The target, a four-helix bundle protein from Bacteroidota: MKRENVLQEKSYAFSLRILKLSKHLRNNGEYPLANQIMRSGTSIGANIEEALGGSSYRDFCSKLQIAYKEARETKYWLRLLKDGEILDKKLSYSLLADCEEILRLIVSILNTVKQNLQKKSAANG

The starting design, an 80-residue minibinder: SDDELFREMMAFNNVLVGSGGAPVEEAVAKTDSPAAKKGYEEFKKYASKKEVDAIAKAVKEGDSHEALKVLLTVLMKILN

Here is the predicted structure of the unmutated complex.
């Protein structure tokens, strides 16, 4: 089997963890929070898949920007669950670490694109 | 077109990711993807020595994140 892009791999693994989290929250009666984090948390990987499989540079950037926004939202929900003592702190920190790693990978790619555009402007002499 | 070049570069990237760490030239030689071969030719035409070395290192180490970033850097040179 061919290897996958590391961002693709990590975001899919995170989505699997979000599925388990959502089930856990539902089992404890936290339906609204379970629904919110299910949507935002699995959308990260879905948008990364579309970006990597896309047919245009614009769509690539657009889908990565959406994945970034969804990861920020998911981070907010995880912080809420932690600070509101709805979710075990150890599990919350573990999920936050995964989400933050994914955020860093997305930002690194987006910054590379911005840096290259700035380099284009400088090299246009 | 810019979109065609993007698709060619991404096809090249996909060959590198799936190569299992094989040298870049060998991985490209084995592919059935004309787009990937074209992407590799465009990469070679515009990449600096530093970028050639960086992509080779990333592929050898299985660092798909760095490989993609190098390819995007070269792609933006071409689109400029």
């Amino acid at each position: 089997m061919k290897r996958e892009n590391v961002l693709q791999e990590k975001s899919y693994a995170f989505s699997l963890r979000i599925l388990k989290l959502s089930k856990h929250l539902r089992n404890n009666g936290e339906y609204p929070l379970a629904n919110q984090i299910m949507r935002s948390g699995t959308s990260i990987g879905a948008n990364i898949e579309e970006a990597l499989g896309g047919s245009s540079y614009r769509d690539f950037c657009s889908k990565l920007q959406i994945a970034y926004k969804e990861a920020r939202e998911t981070k907010y929900w995880l912080r809420l669950l932690k600070d509101g003592e709805i979710l075990d702190k150890k599990l919350s920190y573990s999920l936050l670490a995964d989400c933050e790693e994914i955020l860093r990978l997305i930002v690194s790619i987006l910054n590379t694109v911005k840096q290259n555009l700035q380099k284009k402007s400088a090299a246009n002499g | 077109s810019d979109d065609e070049l993007f698709r060619e570069m991404m096809a090249f990237n996909n060959v590198l990711v799936g190569s299992g760490g094989a040298p870049v030239e060998e991985a490209v030689a084995k592919t059935d993807s004309p787009a990937a071969k074209k992407g590799y030719e465009e990469f070679k035409k515009y990449a600096s020595k530093k970028e050639v070395d960086a992509i080779a290192k990333a592929v050898k180490e299985g660092d798909s994140h760095e490989a993609l970033k190098v390819l995007l850097t070269v792609l933006m040179k071409i689109l400029n």

The site joined three stretches of the target: R3 to L7, A51 to F60 with its aromatic Y57 and F60, and a helical face from L105 to K120. The binder met it mainly through its first and fifth helices. Nothing here was measured in a lab: the structures were predicted, and each outcome was judged by a computed score.

The first variant, F6L, replaced a phenylalanine in the binder's first helix that lay against target S55, S56, Y57 and F60. Predicted affinity was far lower than for the starting design. The leucine still reached S56, Y57 and F60 but lost S55, suggesting that a smaller hydrophobic side chain could not cover this patch as a broad ring did.

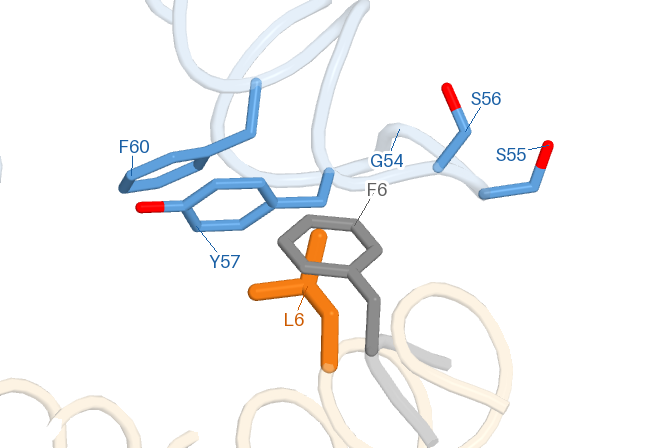
F6L beside target G54, S55, S56, Y57 and F60, with the old side chain in gray, the new one in orange and target residues in blue. The close-ups each come from a single predicted structure, whose polar contacts are dashed; the text counts only contacts that most of the models share.

F6R put a long, positively charged side chain in place of the same ring. This variant scored far below the start. It could not be placed reliably on the target, though a charge probably sits poorly against the aromatic surface of Y57 and F60.

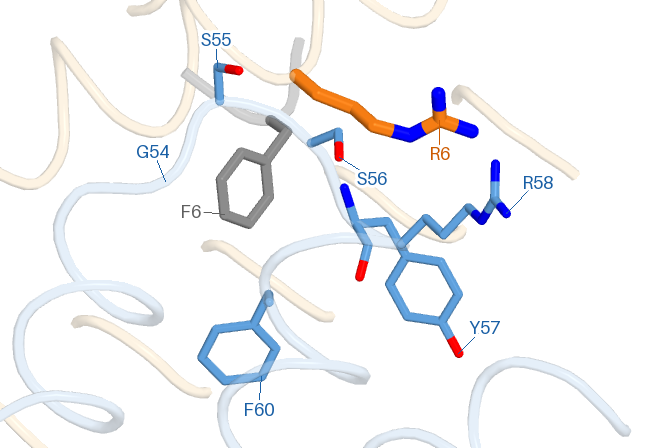
F6R with target S55, S56, Y57, R58 and F60.

In the binder's fifth helix, L68H replaced a leucine that only grazed target N5, L52 and I109. Computed binding went down sharply, and the model gave no dependable arrangement of the complex. Light as the leucine's contacts were, a polar ring may be costly to bury near L52 and I109.

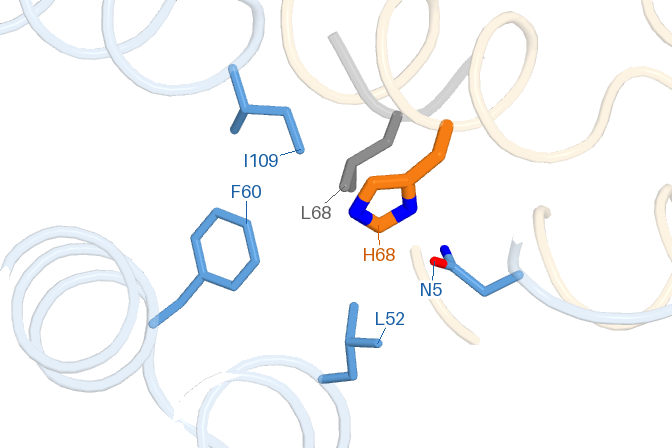
L68H among target N5, L52, F60 and I109.

L72H+M76N+N80Y altered the binder's C-terminal end, where L72 touched target F60, M76 met Y57 and N116, and N80 rested on K120. The modelled interaction got much weaker, and the binding geometry was uncertain. Losing two hydrophobic side chains is a plausible cause, but the replacements cannot be judged separately.

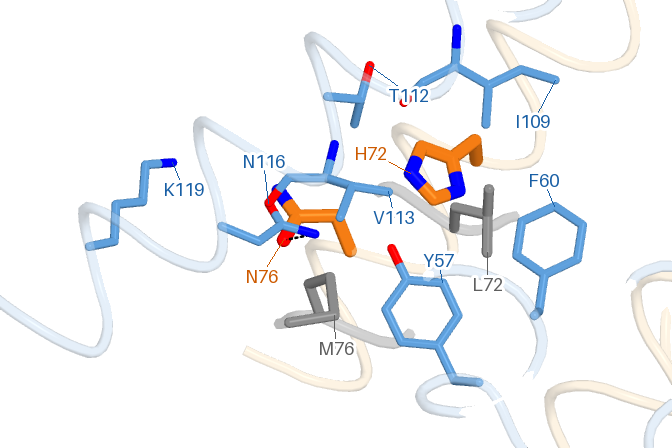
L72H+M76N facing target Y57, F60, I109, T112, V113 and N116.

H65I replaced a fifth-helix histidine that sat against target V6, L105 and I109 and hydrogen-bonded to S108. Predicted affinity was higher, making this the best design so far and the base for what followed. The isoleucine gave up the hydrogen bond but kept the hydrophobic neighbors, which probably suit a nonpolar side chain better. Along the helix, binder L68 gained packing with target F60, K69 with T112, and L72 with Y57.

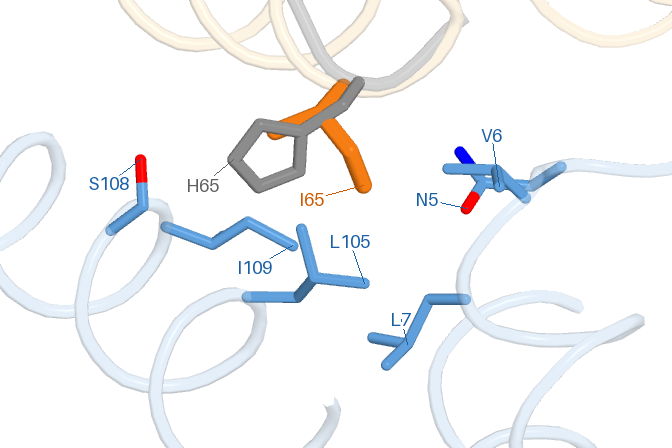
H65I near target V6, L105, S108 and I109.

On that background, L79M changed a leucine in the binder's tail that had no lasting contact with the target. Computed binding went up, and the replacement was carried forward. The methionine lay against target Y57, and the backbones of binder M79 and M76 hydrogen-bonded to target K120, while N80 loosened its contact there. The longer, more flexible side chain may have helped settle the tail.

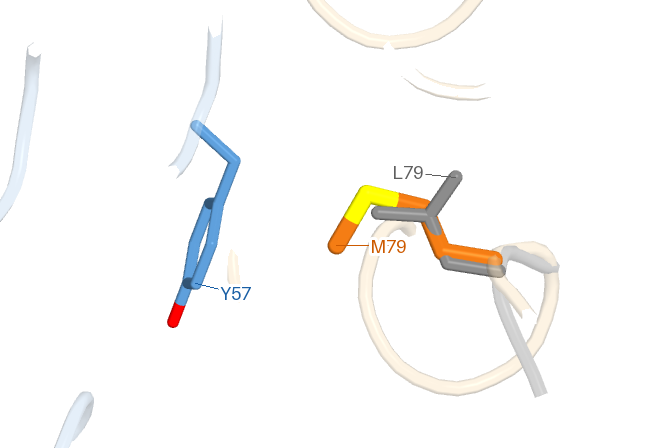
L79M and target Y57.

E61D shortened an acidic side chain in the binder's fourth helix that did not engage the target. The variant scored about level with the best design so far and was not kept. The aspartate made no consistent contact either, which likely explains the indifference.

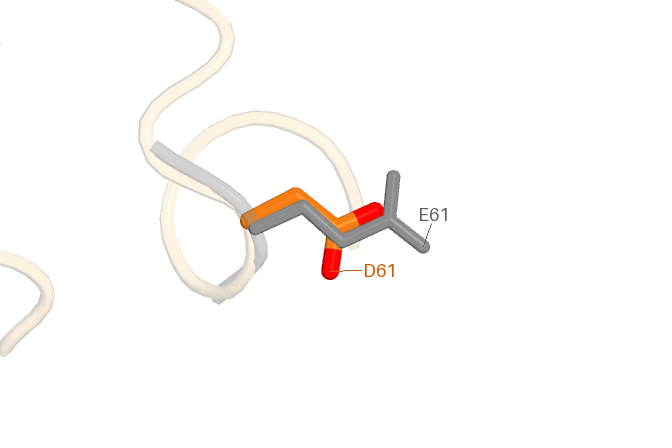
E61D, with no target residue near enough to draw.

T73Q replaced a fifth-helix threonine that now touched target N116 and hydrogen-bonded to it. By the score, the result was inferior. The glutamine merely brushed T112 and N116, and backbone hydrogen bonds from binder S64 to target N5 and from M79 to K120 disappeared. Threonine's short reach seems better matched to N116.

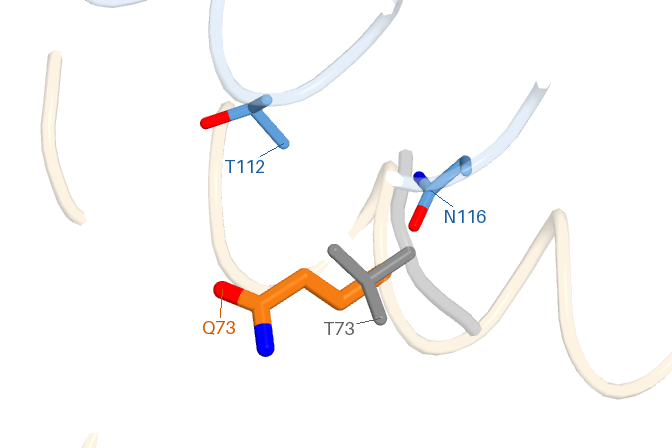
T73Q next to target T112 and N116.

F6L+L68M+N80Y changed the binder's ring on target S55, S56, Y57 and F60, its leucine on F60, and the terminal asparagine that skimmed K120. Predicted affinity was far lower than for the best design so far. No trustworthy placement emerged, but F6L had been very damaging alone and could account for the drop.

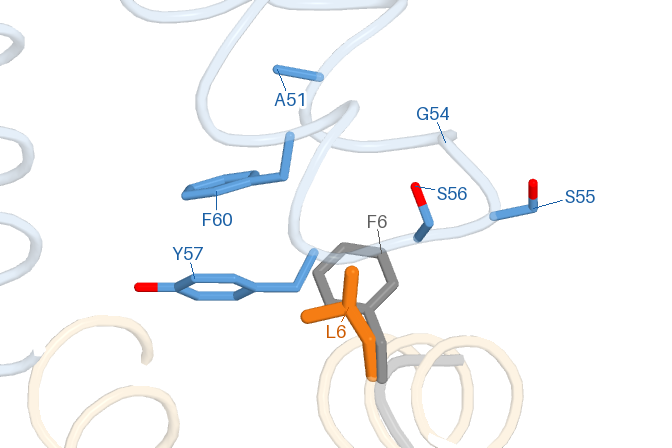
F6L, with the variant laid onto the earlier design's pose, near target S55, S56, Y57 and F60.

G62Y added a large ring at a binder loop glycine with no regular target partner. Computed binding was essentially unchanged, and the glycine stayed. The tyrosine made only glancing contact with target R3, apparently too little to matter.

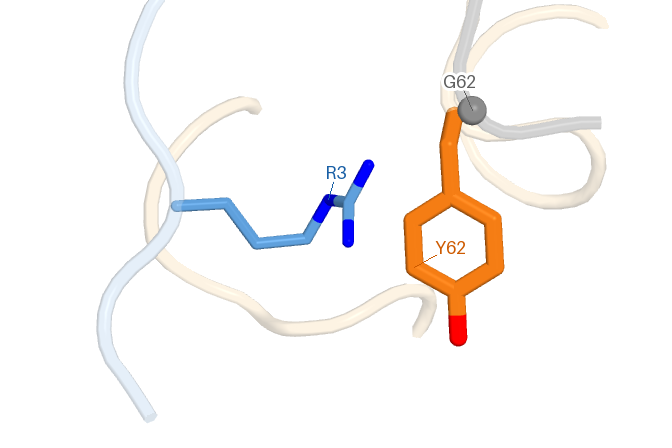
G62Y and target R3.

K69H replaced a fifth-helix lysine that hydrogen-bonded to target S108 and ran along S108, I109 and T112. The modelled interaction became far weaker. The histidine hydrogen-bonded to both S108 and T112, but it no longer packed against T112, and binder T73 lost its hold on target N116. A short, rigid ring may have satisfied its own partners at the expense of the fit nearby.

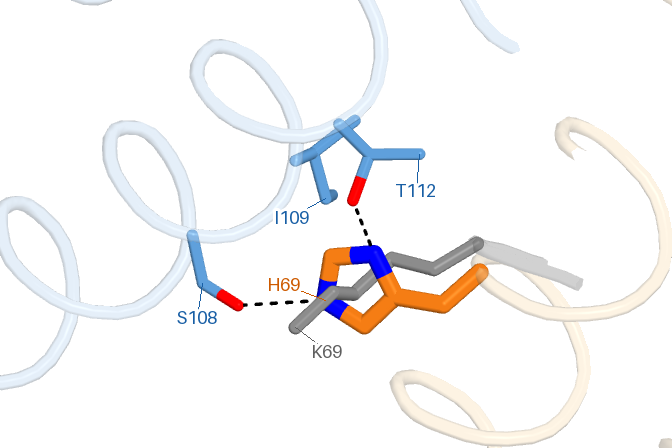
K69H against target S108, I109 and T112.

E42L+A67I+N80S involved binder E42 in the third helix and A67 in the fifth, neither in steady contact with the target, along with N80, which just reached target K120. The variant scored above the best design so far and took its place, with all three replacements retained. L42 and I67 stayed off the target and S80 still only grazed K120, although binder L68 gained packing with target I109. The contacts do little to explain the gain, and no single replacement can take the credit.

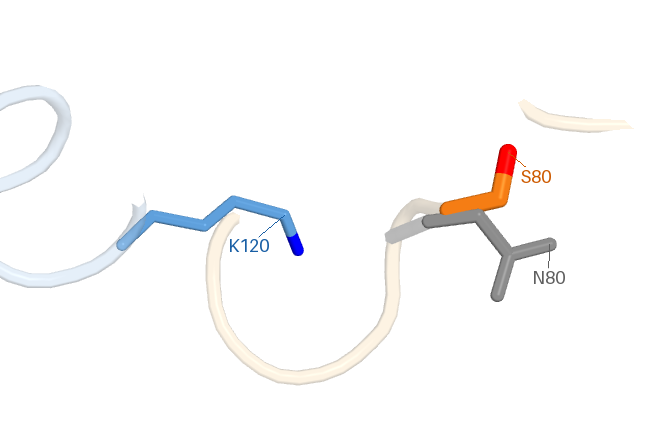
N80S beside target K120.

G18T+I65L+M76N came next. Binder G18, in the first helix, had lightly touched target R3, I65 had covered V6, L105 and I109, and M76 had lain along Y57, N116 and K120. Computed binding fell steeply. T18 brushed target E4, L65 lost V6, and N76 hydrogen-bonded to Y57 while losing K120. Poorer hydrophobic packing at both ends of the fifth helix may be responsible, though the individual effects are unknown.

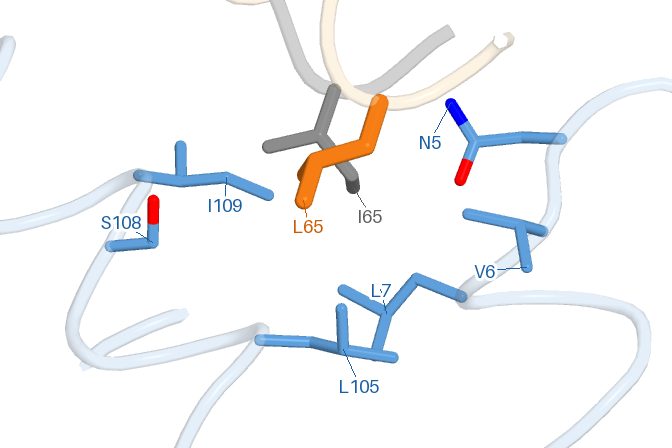
I65L with target V6, L105, S108 and I109.

F6W+I65V+M76S changed the same isoleucine and methionine, together with the binder's ring on target S55, S56, Y57 and F60. Predicted affinity was about the same, so the best design so far stood. The tryptophan kept the ring's contacts and added a hydrogen bond to the backbone of target G54. V65 held only I109, and S76 lost Y57 but kept N116 and its backbone bond to K120. Some neighboring first-helix packing also vanished, so gains and losses may have cancelled.

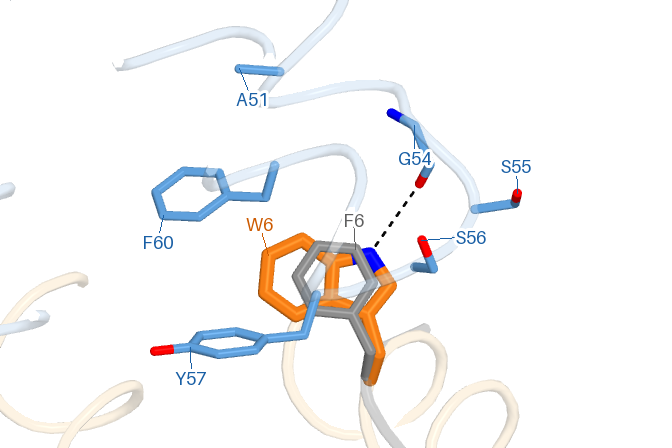
F6W near target G54, S55, S56, Y57 and F60.

F6N+G62N+K77T replaced that phenylalanine again, plus the binder's unengaged loop glycine and a fifth-helix lysine that skimmed target K120. It was far inferior by the score. N6 hydrogen-bonded to the backbone of target S56 but lost S55 and F60, while N62 grazed R3 and T77 had no stable partner. Loss of the ring is the likeliest cause, given the other variants at position 6, although this one does not isolate it.

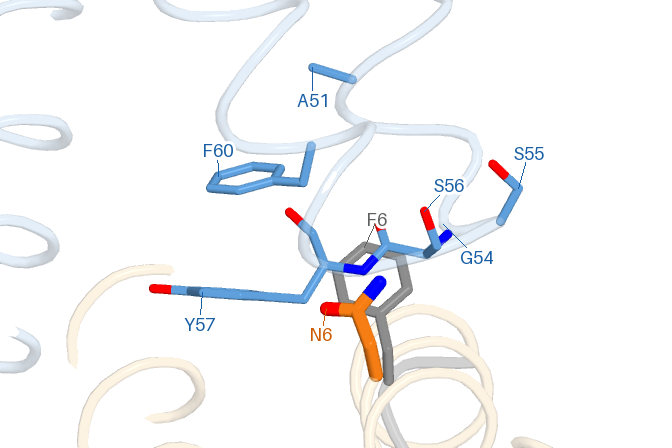
F6N alongside target S55, S56, Y57 and F60.

L72Y enlarged a fifth-helix leucine nestled against target Y57 and F60. The variant scored far below the best design so far. The tyrosine kept those partners, hydrogen-bonded to Y57 and reached V113 and N116, while binder M76 lost its backbone bond to target K120. The contacts alone do not explain so large a drop, but the ring may have crowded a space that leucine already filled.

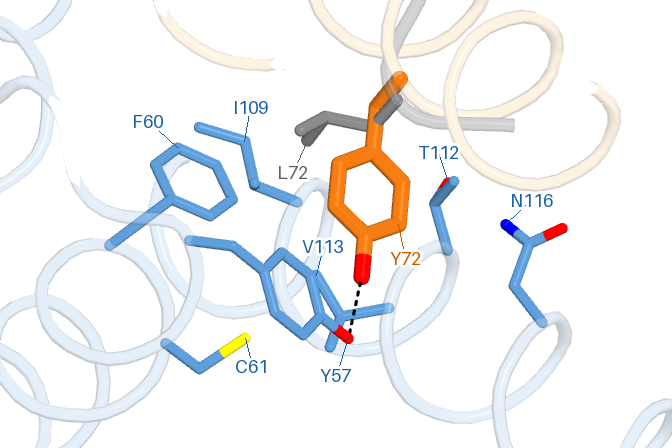
L72Y among target Y57, F60, V113 and N116.

The best design overall carried E42L+H65I+A67I+L79M+N80S. Its predicted affinity was far higher than that of the start, and its interface was modelled with confidence.

Its sequence: SDDELFREMMAFNNVLVGSGGAPVEEAVAKTDSPAAKKGYELFKKYASKKEVDAIAKAVKEGDSIEILKVLLTVLMKIMS

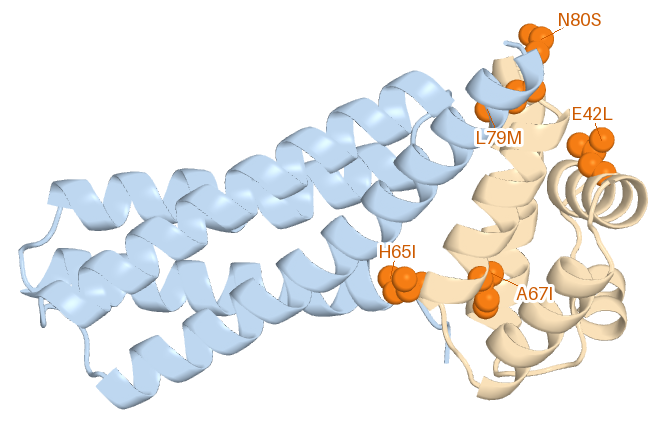
The whole final complex, with the target in pale blue, the binder in pale orange and side chains that differ from the start as orange spheres.

For this target, the predictions favor an aromatic ring at binder position 6, spread over target S55, S56, Y57 and F60. Phenylalanine served and tryptophan was tolerated in combination, whereas every variant with leucine, arginine or asparagine there scored far lower. Along the fifth helix they favor aliphatic side chains: isoleucine at 65 for target V6, L105 and I109, leucine at 68 for F60 and I109, and leucine at 72 for Y57 and F60. Methionines at 76 and 79 extend that surface over Y57, with their backbones bonded to target K120, although serine at 76 was tolerated in one combination.

On the polar side, the predictions favor lysine at 69 for target S108 and T112, and threonine at 73 for N116. Binder positions 61 and 62 appear to matter little. The replacements to avoid are histidine at 68 or 69, tyrosine at 72 and glutamine at 73. At both 69 and 72, an added hydrogen bond came with much weaker predicted binding, so a side chain's fit seems to matter more here than an extra polar contact.